# Mutating a nanobody against a ferredoxin domain

The target is a (2Fe-2S) ferredoxin domain-containing protein from Oscillatoriales: MTSDSEHQILICQNRTCRQQGSAQVLANGLANFKALSISDWTIRGTGCLGHCGSGPMILILPEEICCDRVQPEDISSLIQLVLLAKNKL

The starting binder is a nanobody: QVQLQESGGGSVQAGGSLRLSCVASGSVSSIEMTDWYRQAPGKQRELVAGILKSGVLMYGDFVKGRFTISRDNAKNTVYLQMDSLKPEDTAVYYCAAIARTEYGELEQYWGHGTQVTVSS

Co-folded model of the target and the binder:
């Protein structure tokens, strides 16, 4: 799918990250993405991103930006600030 | 309005360390995110590290644990500790912030940059 290769927010759903709340992070991210109607970004769950114990972990592509300890309440502002940084630069 | 001033750049041998500082002034309570970018000649600017008001940390993957961003709210200062420096880390490092205006909109502000040179 061509749309899922351009801009992605990958949210770790490995067991350790899920125990730290990453399932709710993904749910909140999907809801926020729907509300913002952003067409050239995707948000999805993924396997281990390599930062065991520092979850919930997020990877932002294509920039390869790693975010650790992202709580469910943080994802809305994170998405908005990342989008702003891309659009206003 | 937010003003940003970087310091701490310089020259160091590969494997060495530097600590960059970014002091914010003006409407500092309106800052939502402070980050460090770098740009080498002829290359695109790239995010090195960032810290959100909430405390969420962001790092470019190329950092691989070598750099640490931190914040001292009492001094309105964000730091970038850079360890295990490599020649490819040579660049101008810029502090940037996204802050909310009095009308609620987000605007981005930039410092002037500080040179980091890593020799082999």
């Amino acid at each position: 799918m061509t749309s899922d290769s351009e801009h992605q927010i990958l949210i770790c759903q490995n067991r350790t990250c899920r125990q730290q709340g990453s399932a709710q992070v993904l749910a909140n991210g999907l809801a926020n993405f729907k509300a913002l109607s952003i067409s050239d970004w995707t948000i999805r769950g993924t396997g281990c991103l390599g930062h065991c114990g520092s979850g919930p972990m997020i990877l932002i592509l294509p920039e390869e930006i790693c975010c650790d300890r992202v709580q469910p309440e943080d994802i809305s502002s994170l998405i908005q600030l990342v989008l702003l940084a891309k659009n206003k630069l | 309005q937010v003003q940003l001033q970087e310091s701490g750049g310089g020259s160091v041998q590969a494997g060495g360390s530097l600590r960059l500082s970014c002091v914010a002034s003006g409407s500092v309570s309106s800052i939502e995110m402070t980050d460090w970018y770098r740009q080498a000649p002829g290359k695109q600017r790239e995010l090195v590290a960032g810290i959100l008001k909430s405390g969420v940390l962001m790092y470019g993957d190329f950092v691989k644990g070598r750099f640490t961003i931190s914040r001292d709210n009492a001094k309105n200062t964000v730091y970038l500790q850079m360890d295990s420096l490599k020649p490819e880390d040579t660049a101008v490092y810029y502090c940037a912030a996204i802050a909310r205006t009095e009308y609620g909109e987000l605007e981005q502000y930039w410092g002037h940059g500080t040179q980091v040179t890593v020799s082999s």

Residues are numbered sequentially along each chain, with no antibody numbering scheme. The site combines a target strand around Ile65 and Cys66 with a helix carrying Leu78, Leu81 and Leu84. The nanobody's CDR2 runs alongside the strand, and all three CDRs touch the helix.

All structures and outcomes here are computed, with a prediction standing in for an assay. Each variant is made from, and compared with, the working design, the best one so far.

## 1. Valine in place of Leu52

The binder's Leu52, in CDR2, rests against target Leu78 and Leu81. With valine there, predicted affinity goes down. The variant has no reliable modelled pose, but the shorter side chain may fall short of the helix. Leucine stays.

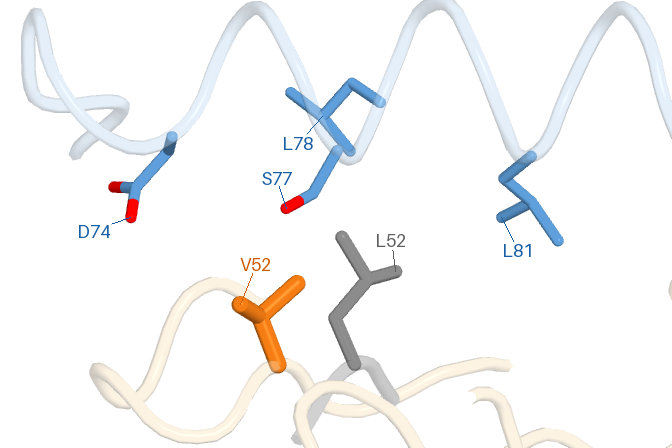
Valine (new, orange) in place of Leu52 (old, gray), with target Asp74, Ser77, Leu78 and Leu81 in blue. In every panel, a dashed line is a polar contact in that particular model; only those that persist from model to model count as bonds in the text.

## 2. Tryptophan in place of Tyr59

The binder's Tyr59, also in CDR2, forms a backbone-to-backbone hydrogen bond with target Cys66. Tryptophan at this position is predicted to favor binding and enters the working design.

The bond survives, and the new ring lies against target Cys66 and Asp68. Binder Leu57 gains a backbone bond with that aspartate, while binder Leu106 leaves target Leu84. The broad indole probably covers surface that tyrosine misses.

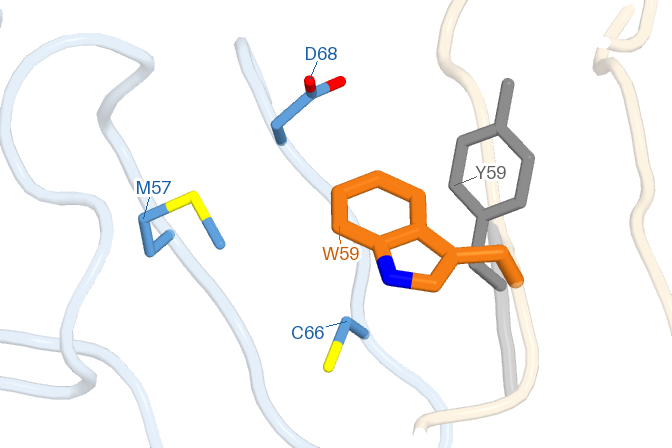
Tryptophan in place of Tyr59, with target Met57, Cys66 and Asp68.

## 3. Asparagine in place of Val56

The binder's Val56, in CDR2, touches target Val70 and Asp74. According to the prediction, the asparagine variant binds better, and it becomes the working design.

Asparagine hydrogen-bonds to the backbone of target Asp68 and Arg69, which valine's side chain cannot do, and this likely explains the gain. Binder Trp59 also reaches target His51, and binder Trp110 meets target Leu89, though binder Met33 and Leu52 loosen against the helix.

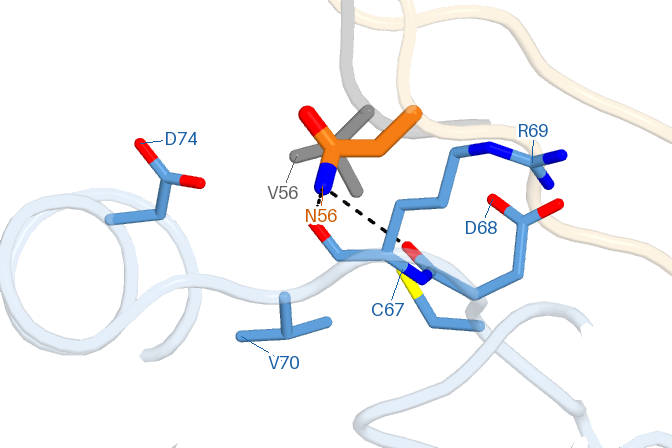
Asparagine in place of Val56, with target Asp68, Arg69, Val70 and Asp74.

## 4. Tyrosine in place of Asn56

The binder's Asn56 bonds to the backbone of target Asp68 and Arg69. Should the binder carry tyrosine here, its affinity is expected to fall sharply. No dependable pose emerges; the long ring may be unable to fit where the small amide sits. Asparagine is kept.

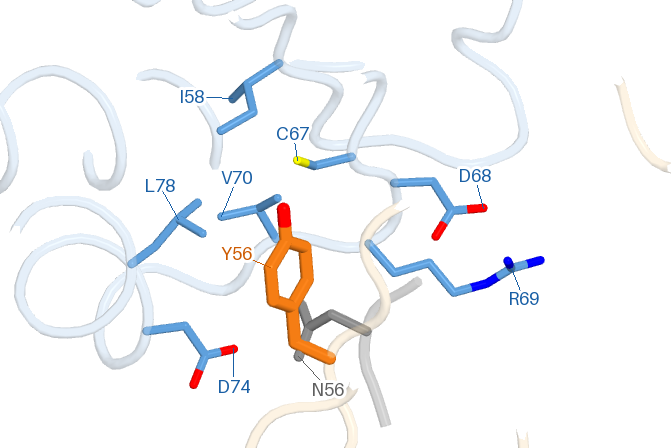
Tyrosine in place of Asn56, with target Asp68, Arg69, Val70 and Asp74.

## 5. Lysine in place of Met33 and phenylalanine in place of Leu57

The binder's Met33, in CDR1, only grazes target Leu81. Its Leu57, in CDR2, touches target Asp68 and hydrogen-bonds to it through the backbone. Predicted affinity for the double variant goes up, and both mutations are carried forward.

Lys33 lies against target Leu81, presumably using its hydrocarbon stem, and Phe57 preserves leucine's contacts. Binder Met58 reaches target Leu78, while binder Asn56 trades its bond to target Arg69 for packing. Neither mutation can be credited alone.

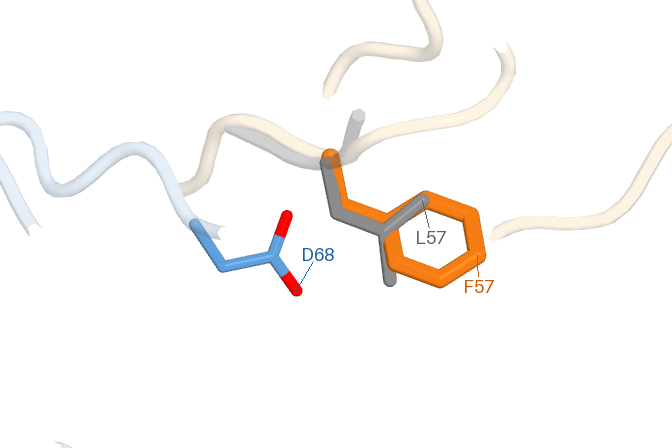
Phenylalanine in place of Leu57, with target Asp68.

## 6. Methionine in place of Asn56

The binder's Asn56 now bonds to the backbone of target Asp68 and nestles against Asp68 and Arg69. Methionine here is predicted to disfavor binding, so asparagine remains.

Methionine finds target Val70, Asp74 and Leu78, but both it and binder Phe57 lose hold of target Asp68. The added packing apparently does not make up for the lost hydrogen bonds.

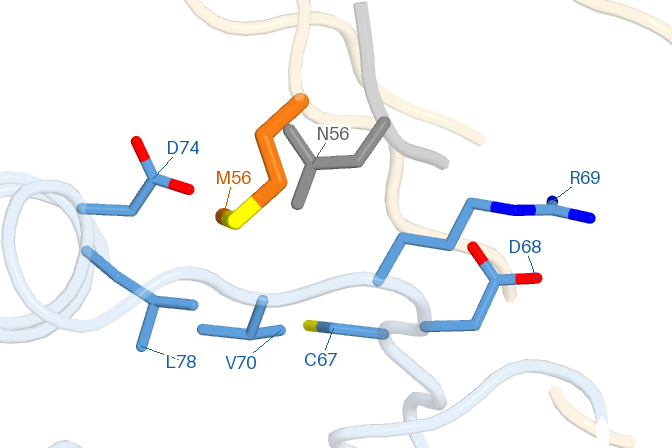
Methionine in place of Asn56, with target Asp68, Val70, Asp74 and Leu78.

## 7. Arginine in place of Lys33

The binder's Lys33 leans on target Leu81. The prediction has the arginine variant binding far worse than the working design, which keeps lysine. Arginine carries the same charge and touches the same leucine, so the contacts do not explain the drop.

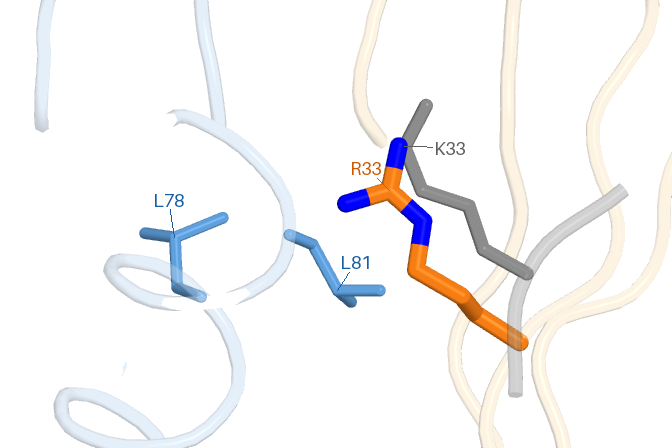
Arginine in place of Lys33, with target Leu78 and Leu81.

## 8. Tyrosine in place of Trp59

The binder's Trp59 covers target His51, Met57, Cys66 and Asp68, and bonds to the Cys66 backbone. If the binder returns to tyrosine, its computed affinity falls steeply, so tryptophan stays.

The backbone bond persists, but the side-chain packing disappears. The smaller ring seems unable to span this patch.

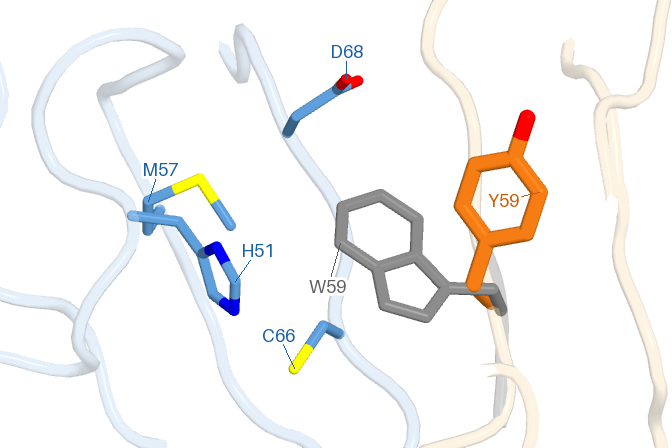
Tyrosine in place of Trp59, with target His51, Met57, Cys66 and Asp68.

## 9. Isoleucine in place of Trp59

This mutation exchanges the binder's indole, which lies across target His51, Met57, Cys66 and Asp68, for a branched aliphatic group. Predicted affinity goes down a long way, and the variant is dropped.

Isoleucine retains only the backbone bond to target Cys66, and binder Phe57 loses its bonds to target Asp68. Binder Glu32 and Leu52 regain contact with the helix, apparently to little benefit. Hydrophobicity alone seems insufficient at position 59.

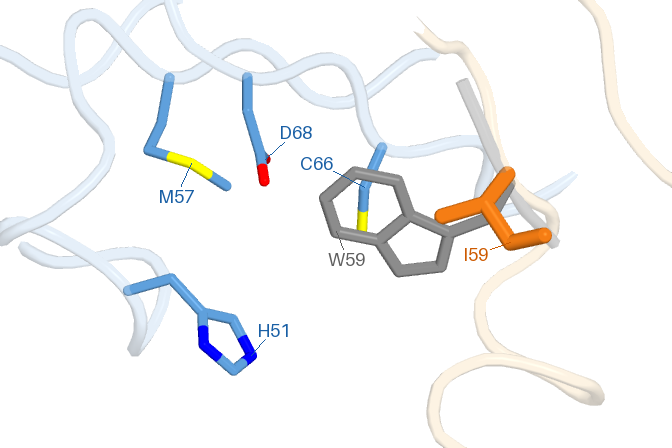
Isoleucine in place of Trp59, with target His51, Met57, Cys66 and Asp68.

## 10. Aspartate in place of Leu52

The binder's Leu52 now just brushes target Leu78 and Leu81. Aspartate here is predicted to disfavor binding strongly and is not adopted. The variant cannot be placed with confidence. A charge beside these leucines would plausibly shed water without finding a partner, so even a light contact can constrain the choice of residue.

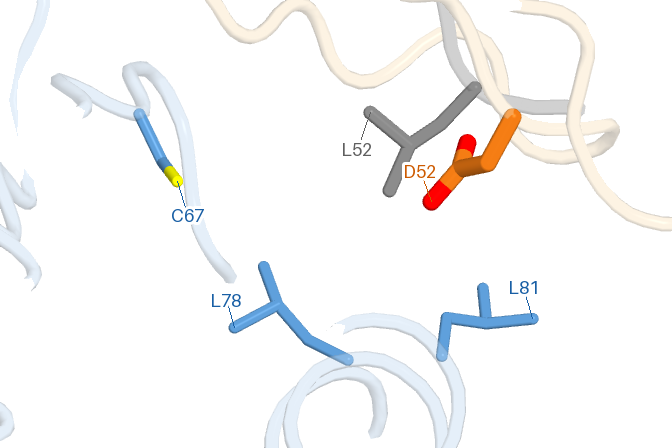
Aspartate in place of Leu52, with target Cys67, Leu78 and Leu81.

## 11. Arginine in place of Trp59 and lysine in place of Gln108

The binder's Trp59 occupies the patch around target Cys66, while its Gln108, in CDR3, skims target Leu84 and Lys88. According to the prediction, this variant binds far worse, and neither mutation is kept.

There is no trustworthy pose to inspect. Losing the indole is a likely cause, and the new lysine might repel target Lys88, but the two effects cannot be separated.

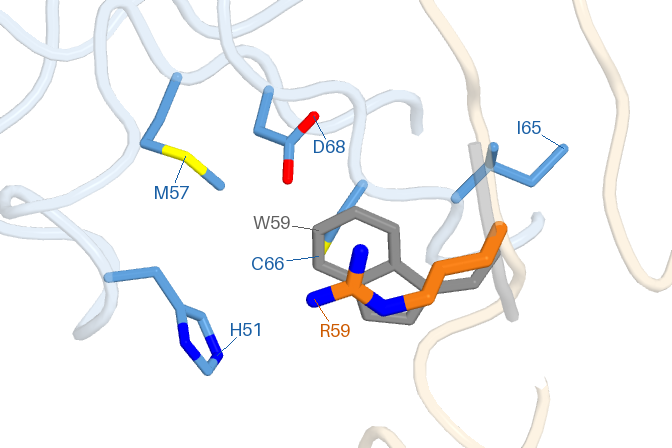
Arginine in place of Trp59, with target His51, Met57, Cys66 and Asp68.

## 12. Phenylalanine in place of Gln108

The binder's Gln108 makes only glancing contact with target Leu84 and Lys88. Should the binder carry phenylalanine, its affinity is expected to rise, and the mutation joins the working design.

The ring settles against target Ala85 and Lys88. Alanine's methyl group and lysine's hydrocarbon stem probably suit a nonpolar ring better than a polar amide.

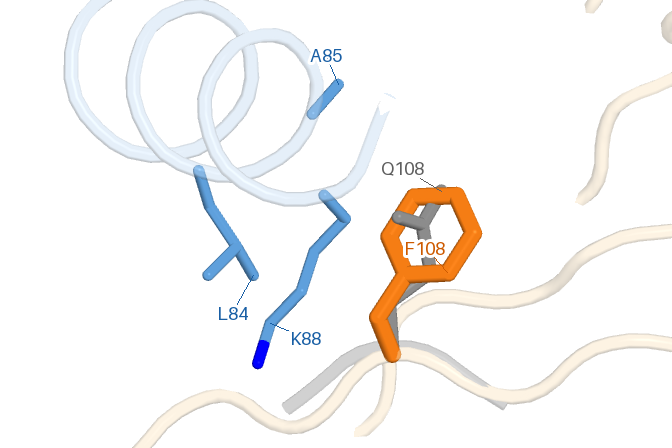
Phenylalanine in place of Gln108, with target Leu84, Ala85 and Lys88.

## 13. Isoleucine in place of Phe57

The binder's Phe57 touches target Asp68 and bonds to it through the backbone. Predicted affinity for the isoleucine variant stays about the same, and the working design keeps phenylalanine.

Isoleucine gives up the packing but preserves the hydrogen bonds, while binder Leu52 regains target Leu78 and Leu81. This suggests that the backbone matters more than the ring at position 57.

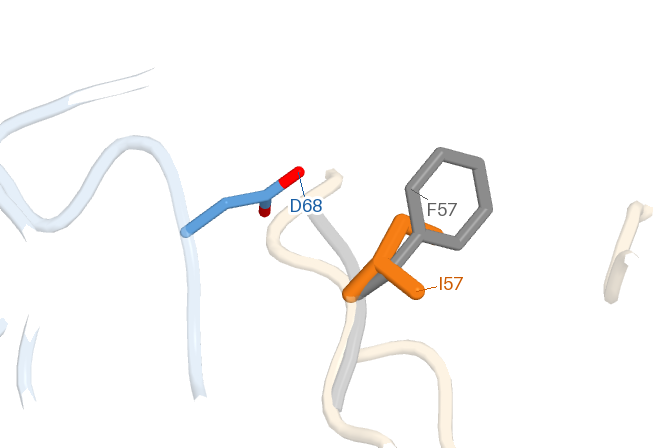
Isoleucine in place of Phe57, with target Asp68.

## 14. Tyrosine in place of Asn56

This mutation returns, now with Lys33, Phe57 and Phe108 in the binder. Its Asn56 sits against target Asp68 and Arg69, bonded to the Asp68 backbone. Tyrosine is predicted to disfavor binding heavily and is set aside. Again no reliable pose results, consistent with a local misfit that the other mutations do not relieve.

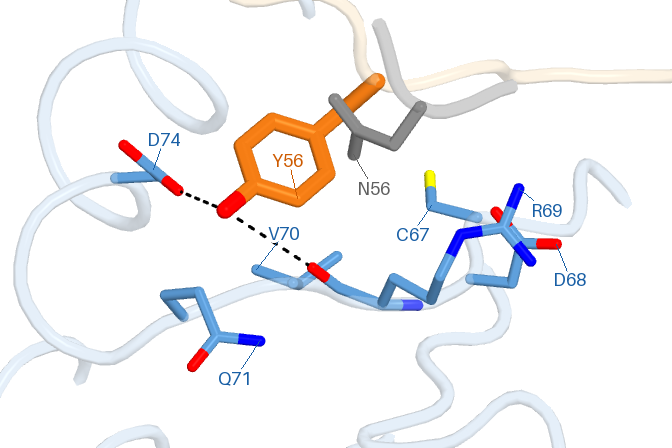
Tyrosine in place of Asn56, with target Asp68, Arg69, Val70 and Gln71.

## 15. Phenylalanine in place of Trp59

The binder's Trp59 still spans target His51, Met57, Cys66 and Asp68. In the prediction, the phenylalanine variant binds far worse than the working design, which is unchanged.

Only the backbone bond to target Cys66 remains at this position, although binder Lys64 picks up a hydrogen bond to target His51. An aromatic ring appears to need the indole's size or shape to serve here.

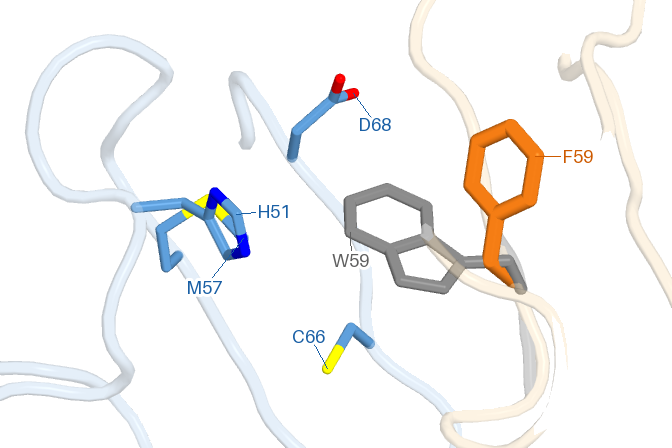
Phenylalanine in place of Trp59, with target His51, Met57, Cys66 and Asp68.

## 16. Tyrosine in place of Trp59

The starting residue is tried again, now alongside Phe108, replacing the binder's ring over target His51, Met57, Cys66 and Asp68. Should the binder carry it, affinity is expected to fall sharply, so tryptophan is retained.

Tyrosine again keeps the backbone bond and loses the packing. A new salt bridge between binder Glu107 and target Lys88 evidently does not compensate.

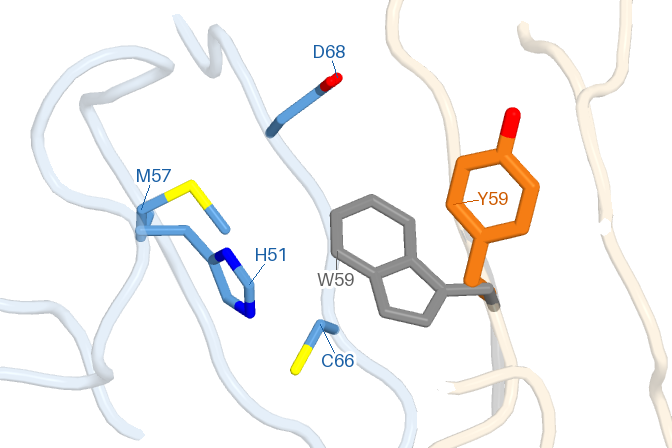
Tyrosine in place of Trp59, with target His51, Met57, Cys66 and Asp68.

## 17. Histidine in place of Asn56

The binder's Asn56 bonds to the backbone of target Asp68 and touches Arg69 beside it. Predicted affinity for the histidine variant drops steeply, and asparagine stays.

Histidine hydrogen-bonds to target Asp74 and the Arg69 backbone. As with methionine, however, both it and binder Phe57 lose contact with target Asp68. Keeping that strand pairing probably matters more than making new bonds nearby.

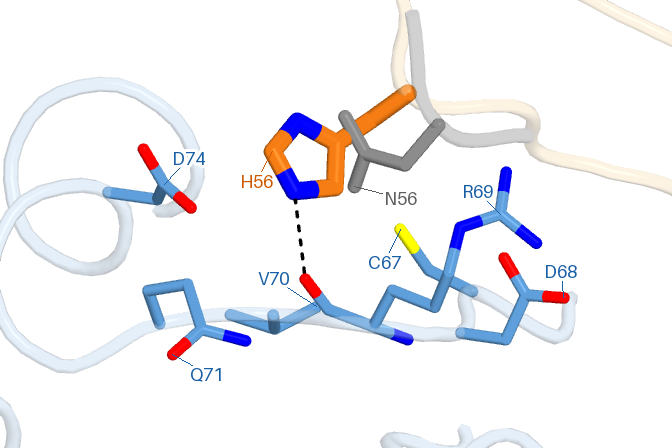
Histidine in place of Asn56, with target Asp68, Arg69 and Asp74.

## The resulting design

The best design overall comes from variant 12: QVQLQESGGGSVQAGGSLRLSCVASGSVSSIEKTDWYRQAPGKQRELVAGILKSGNFMWGDFVKGRFTISRDNAKNTVYLQMDSLKPEDTAVYYCAAIARTEYGELEFYWGHGTQVTVSS

It carries Lys33, Asn56, Phe57, Trp59 and Phe108. Its interface is modelled with confidence, and it is predicted to bind far better than the starting nanobody.

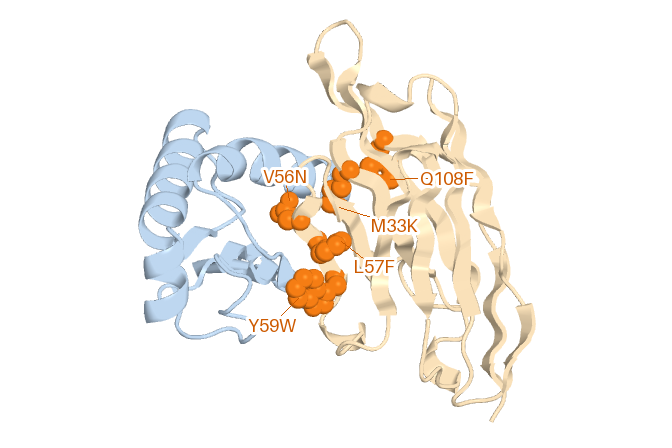
The whole final complex, with the target pale blue, the binder pale orange and the side chains that differ from the start as orange spheres.

## What this target wants from a binder

The predictions favor backbone pairing along the target's strand, with binder positions 57, 59 and 61 bonded to target Asp68, Cys66 and Glu64, respectively. Binder position 59 calls for tryptophan to cover target His51, Met57, Cys66 and Asp68. Position 56 favors asparagine, short and polar enough to bond to the target's backbone without disturbing the pairing. Position 57 accepts either phenylalanine or isoleucine.

Along the target's helix, the predictions favor nonpolar contact: leucine at binder position 52, and phenylalanine at 108 against target Ala85 and Lys88. Binder Lys33 touches target Leu81, though its own benefit is never isolated. Binder Met58, Ile98 and Leu106 add packing on the helix, and framework residues cover target Ile65 and Leu89, but none of these is varied.

In the binder, the predictions argue against smaller side chains at 59, bulkier ones at 56, valine or aspartate at 52, and arginine at 33. They also disfavor new contacts that come at the cost of the backbone bonds to target Asp68.